The starting design is a 94-residue minibinder that rests two of its helices against part of the mycobacterial polyketide synthase Pks1. All structures and binding effects here are predictions, and none of these binders has been made or tested.

Starting binder: SNHISKAKLEILLTMGFMMLFDIDLYFKREKKYEGFKDFRKALSSLKRLTRAADKDPSTVTKTDMREFLKLVKKVVKENKIDLDYKDFENLINN

Target: MGLVCLQAAAVLGRPSAEDVDPDTEFGDLGFDSLTAVELRNRLKTATGLTLPPTVIFDHPTPTAVAEYVAQQMSGSRPTESGDPTSQVVEPAAAEVSVHA

Computed backbone of the complex, before any changes:
């Protein structure tokens, strides 16, 4: 998802999203604590999602964040029900389980 | 009082993240992971408080933020990290 690289480039002052390697960790891309906060705030605004400030720790690369955002935007089934441990969640996870 | 306003809580959680991000950068640069267990405890604490604040900000208290700061101080002292948490501590006590 190009959104994360676009926002990362903007935060770092890079000329384009293509200047951001999506598989490099944010700390190695040149982020510090201030720019990491700015990125999270930009992504929160752009997606409308509730993104905790700790999202960068759980998803330390642009690719990982993009996958997380995509799962959150796909609806109510990012995590498989009935399992106390996290499961691998496919991007095509099913929609809301019940809707009146 | 032990209550934190919603606006102050957002600032404290953000500052908490910033401190942990800087600690994580320290570990990456030094390539020494002594005290990483204590860092994970601090990170888990911040994640729990962030989720609690998202559900209901009034449930997160100054006591909670002081307990989080205690975990940060432990990591900083054990690893002799040059991290300034004075502004965070002052904001809790204000």

From the binder's first helix, T14, F17, M18 and F21 cover the target helix containing S33, L34, A36 and V37, while D22, L25 and K28 continue the interface beyond it. The target's F57 lies among side chains from both binder helices, and the second helix also meets target P52, P53, T54 and D58. Each mutant carries one swap in the binder and is compared with the template, meaning the best design so far.

Binder M18 lies against target S33, L34 and V37, so what does M18T do? It ranks far worse than the template, and the binder can no longer be placed with confidence. Threonine is probably too short and polar to cover this largely hydrophobic patch.

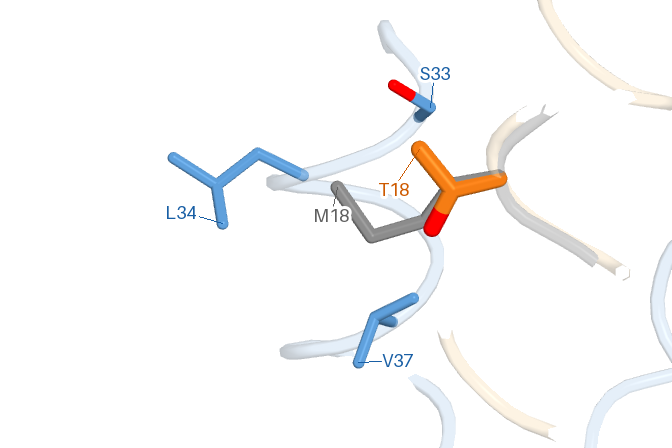
M18T is laid onto the template's pose, with the old side chain gray, the new one orange and target S33, L34 and V37 blue. The close-ups each come from a single predicted structure, whose polar contacts are dashed; a bond that most other predictions lack is treated as absent in the text.

How does L43M fare, given that this second-helix leucine touches target F57? The mutant scores level with the template, which is kept. Methionine also meets F57, suggesting that a flexible nonpolar chain of similar volume can do the same job.

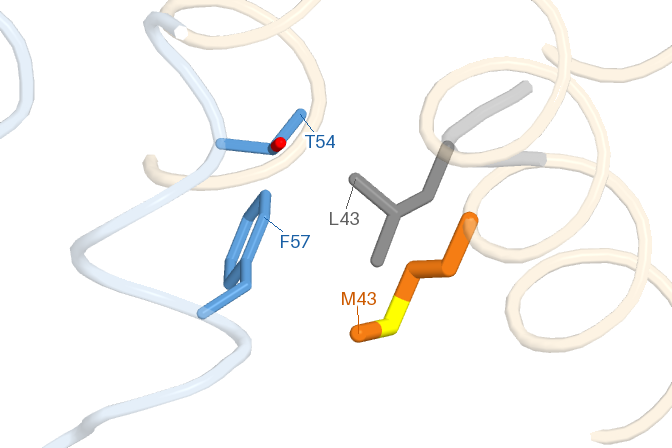
L43M is shown beside target T54 and F57.

Binder D22 forms a hydrogen bond with target S33. What follows from D22Y? The swap is predicted to diminish binding sharply, and no reliable pose emerges. A bulky ring presumably cannot put an acceptor where the short carboxylate meets the serine.

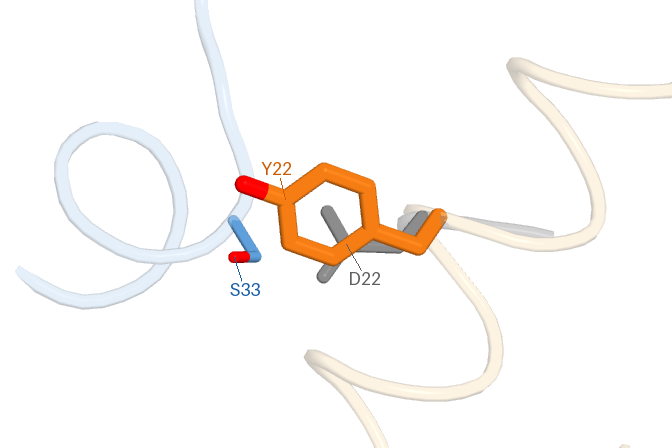
D22Y is overlaid on the template's pose near target S33.

What about T50V, where the second-helix threonine leans on target P52 and P53? This mutant ranks better and becomes the template. Valine touches the same prolines. It has nearly the shape of threonine, with a methyl in place of the hydroxyl, which likely suits their nonpolar rings.

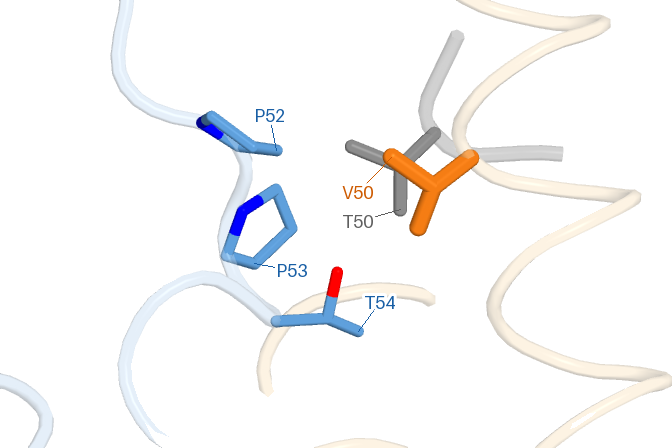
T50V appears with target P52, P53 and T54.

Binder F21 nestles among target F31, D32, S33, A36, I56 and F57. How does adding a hydroxyl through F21Y affect it? The ranking hardly moves, and the template keeps phenylalanine. Tyrosine loses touch with F31 but holds the other contacts, so the shared aromatic ring seems to be what matters.

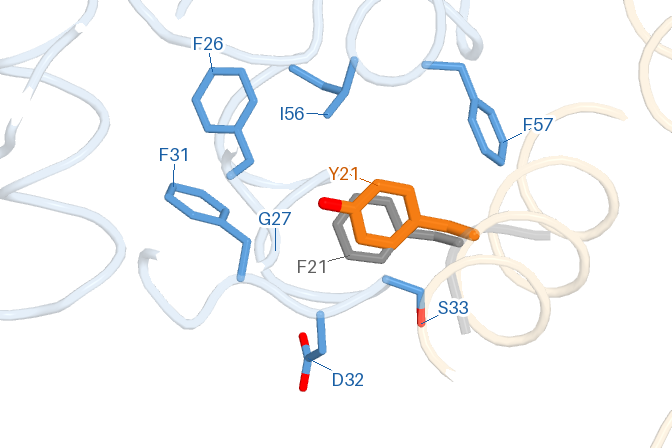
F21Y is drawn among target residues including F31, D32, S33, I56 and F57.

What is the effect of K28N on a binder lysine that forms a salt bridge with target E25? The mutant scores below the template. Asparagine makes no lasting contact with the target, probably because it lacks both the reach and the positive charge to pair with glutamate.

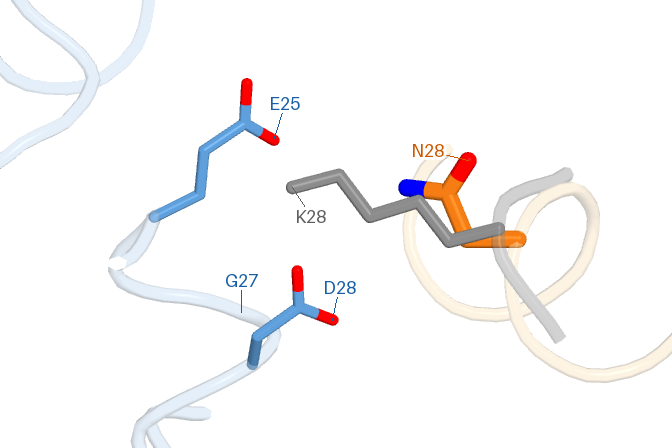
K28N is shown with target E25, G27 and D28.

Where does M18N rank, with asparagine replacing the methionine that covers target S33, L34 and V37? It falls far below the template, and the binding pose becomes uncertain. As with threonine, a short polar group appears to be a poor partner for the target's leucine and valine.

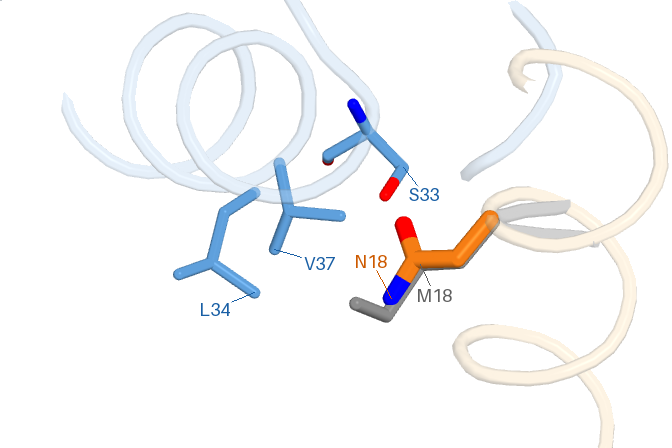
M18N is laid onto the template's pose beside target S33, L34 and V37.

Binder L43 touches target F57. What happens when L43F sets a ring beside that ring? The mutant ranks much worse. Phenylalanine still meets F57 and also reaches target P91, but the binder shifts position, which suggests that the larger side chain does not fit the original arrangement.

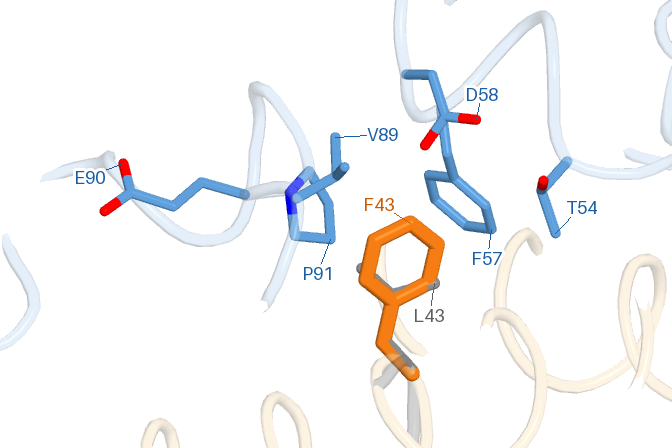
L43F is shown with the old binder laid onto the new pose, near target T54, F57, D58 and P91.

Binder F27, on the first helix, has no steady contact with the target. What does F27L do? It is predicted to boost binding, and it joins T50V in the template. Leucine makes no steady contact either, so the contacts do not explain the gain. An effect on the binder's own packing is one possibility.

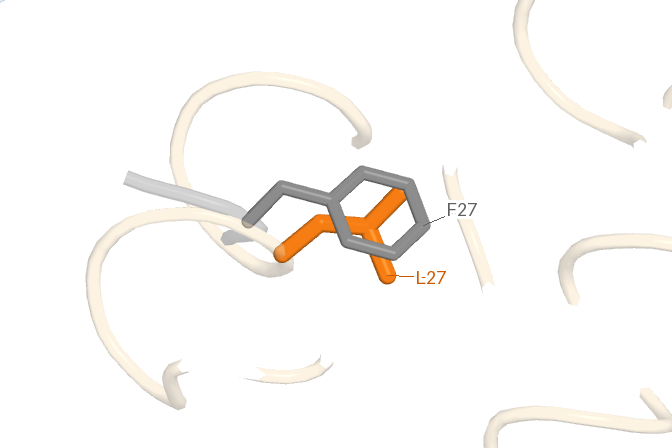
F27L is shown with no target residue close enough to draw.

In this template, binder L25 rests against target G27. How does L25Y compare? It scores far below the template, with no dependable placement of the binder. Glycine lets a neighbor come close to the target backbone, and that spot may have too little room for tyrosine.

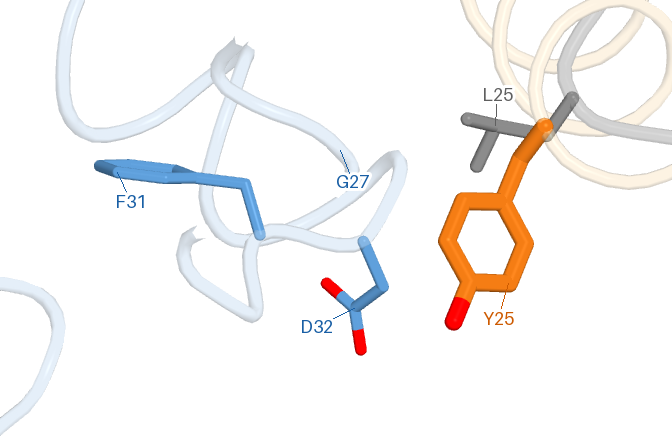
L25Y appears with target G27, F31 and D32.

What comes of D22A, which trims the aspartate hydrogen-bonded to target S33? Predicted binding drops steeply, and the complex has no well-defined pose. Since small alanine and large tyrosine both do badly, loss of the carboxylate and its hydrogen bond is a likelier cause than crowding alone.

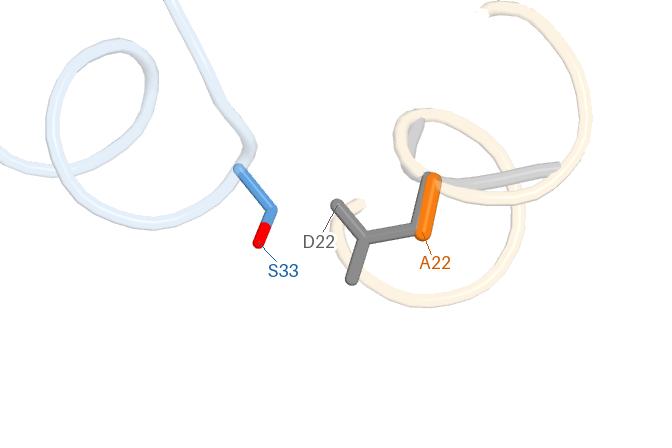
D22A is superimposed on the template's pose next to target S33.

The binder's R40 sits on the second helix without a persistent target contact. How does R40K turn out? The mutant ranks about the same and is not carried forward. Lysine likewise finds no steady partner, while elsewhere binder V50 loses touch with target P52. Keeping the charge at a peripheral position plausibly changes little.

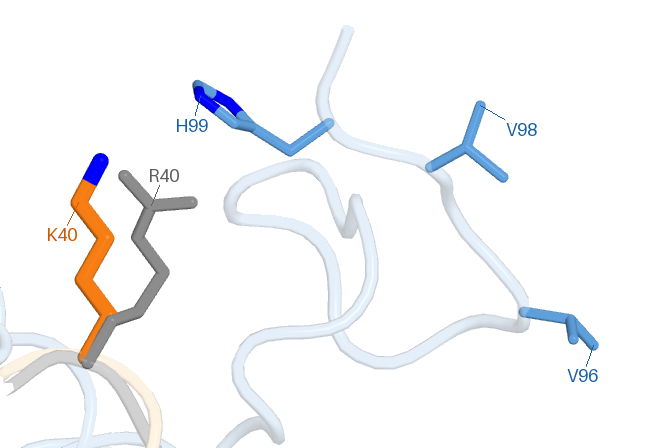
The binder swap R40K is drawn with target V96, V98 and H99.

Binder L20 flanks target F57 from the first helix. What is the result of L20F? The swap is predicted to diminish binding greatly, and it leaves the pose unresolved. Several binder side chains already surround F57, so a larger, rigid ring may overcrowd the cluster.

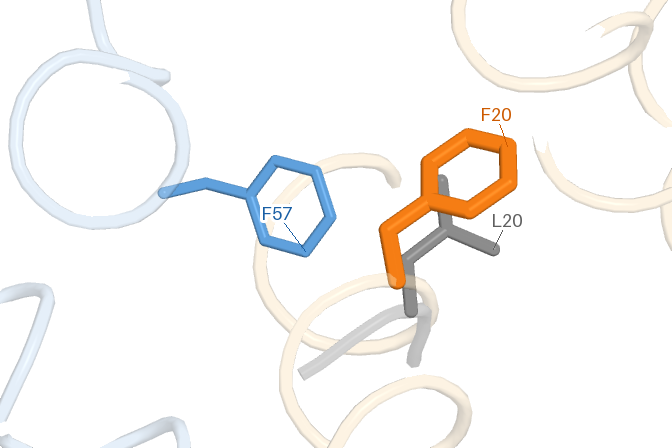
L20F is shown next to target F57.

How does the design respond to L46S, at a second-helix leucine that presses on target T54? It ranks far worse. Serine only grazes T54. Although both residues carry hydroxyls, the position seems to depend on nonpolar bulk, which can cover the threonine's methyl group.

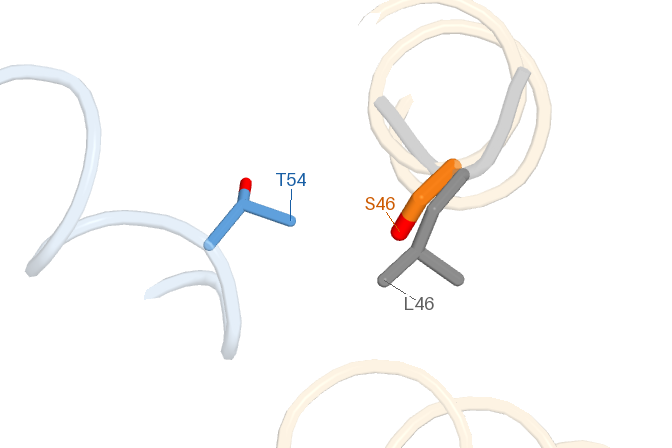
L46S appears beside target T54.

M18I puts another hydrophobic residue in place of the methionine on target S33, L34 and V37. Where does it land? It scores far below the template. Isoleucine touches the same residues, but the pose shifts. Taken with threonine and asparagine, this suggests that the site needs methionine's long, unbranched shape as well as its nonpolar character.

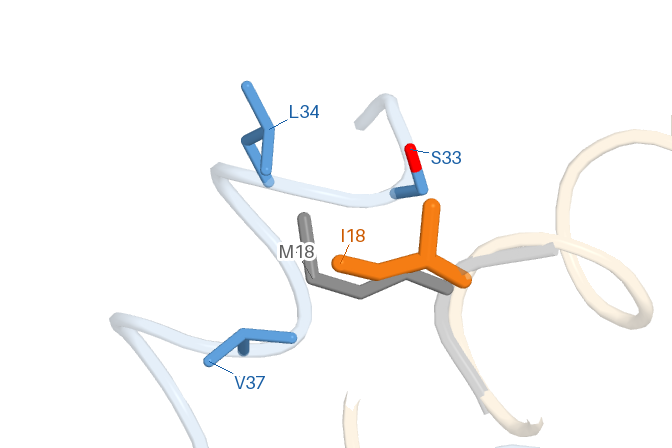
M18I is drawn against target S33, L34 and V37.

What does L25I do, exchanging the leucine on target G27 for its isomer? The mutant ranks worse. Isoleucine merely brushes target F31 and D32, and the G27 contact is gone. Like the tyrosine result, this points to a need for a particular shape, since isoleucine has leucine's volume but branches closer to the backbone.

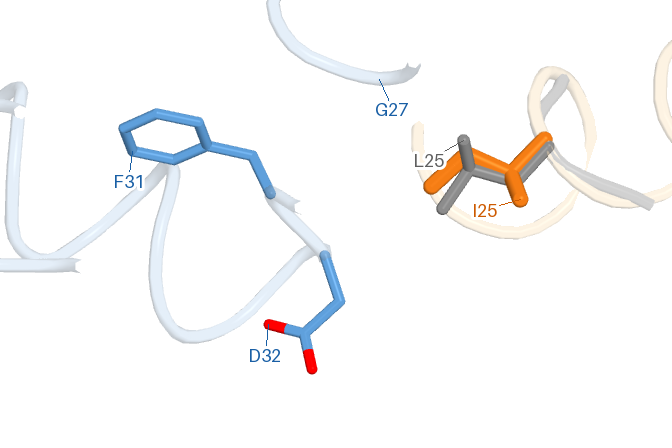
L25I is shown near target G27, F31 and D32.

And L43A, which shortens the binder leucine beside target F57? It is predicted to diminish binding substantially. Alanine keeps no steady target contact and the pose moves, with binder K47 no longer lying against target T54 and binder V50 leaving target P52. The leucine's bulk probably helps seat the whole second helix.

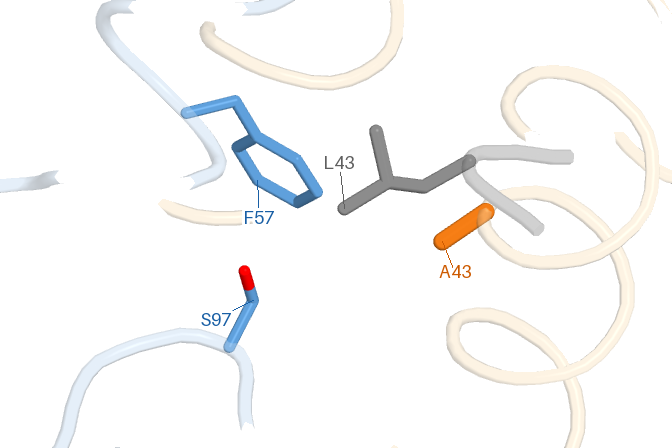
L43A appears with target F57 and S97.

Binder L43 still touches target F57, but the template has gained F27L since L43F was first tried. How does L43F fare in this background? Again it ranks far worse. The ring contacts target T54 and F57, while packing is lost between binder F21 and target I56, and between binder K47 and target T54. With methionine tolerated and alanine costly, a medium-sized nonpolar chain looks like the best fit.

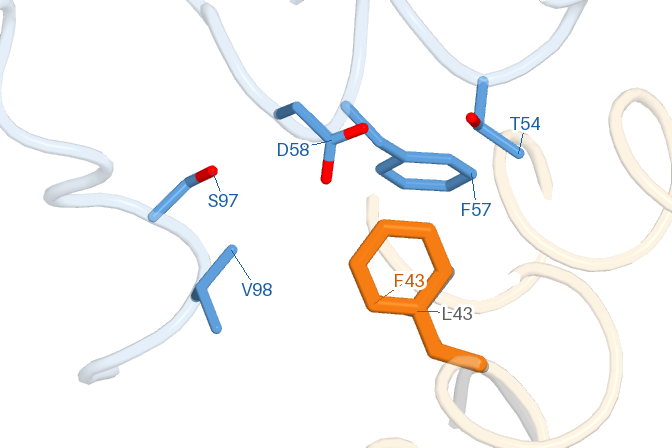
L43F is drawn with target T54, F57, D58, S97 and V98.

Binder T14 touches target V37 from the first helix. What happens when T14E brings in a negative charge? The mutant scores above the template and replaces it. Glutamate keeps the V37 contact and adds a salt bridge to the target's R40. That pairing likely outweighs the contacts lost elsewhere, of binder F17 with target T54 and binder V50 with target P52.

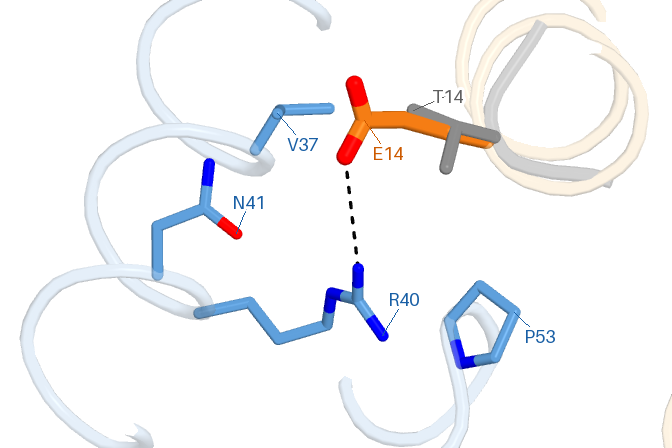
T14E is shown with target V37, R40, N41 and P53.

The best design overall combines T14E, F27L and T50V. It ranks far better than the starting design, and its interface is predicted with confidence.

Final binder: SNHISKAKLEILLEMGFMMLFDIDLYLKREKKYEGFKDFRKALSSLKRLVRAADKDPSTVTKTDMREFLKLVKKVVKENKIDLDYKDFENLINN

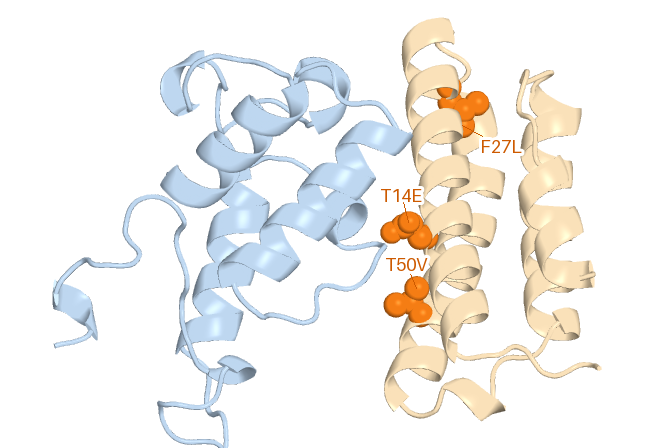
The final complex shows the target in pale blue and the binder in pale orange, with side chains that differ from the start as orange spheres.

Against this target, the predictions favor a closely fitted nonpolar core. Binder F17 and F21 span the surface from target A36 to F57. Tyrosine is tolerated at position 21, while the role of F17 is inferred from its contacts alone. Methionine is preferred at binder position 18, over target L34 and V37. Around target F57, the favored choices are leucine at binder position 20 and leucine or methionine at 43. Leucines also suit positions 25 and 46, and valine suits position 50 beside target P53. Leucine ranks above phenylalanine at position 27 without steadily touching the target.

Around that core, the predictions favor matched polar partners: binder E14 with target R40, binder D22 with target S33, and binder K28 with target E25. Binder K47 also pairs with target D58, though no swap probes it. The changes to avoid in the binder are aromatic rings at 20, 25 or 43, small side chains at 43 or 46, short polar ones at 18, branching near the backbone at 18 or 25, and loss of the aspartate at 22 or the lysine at 28.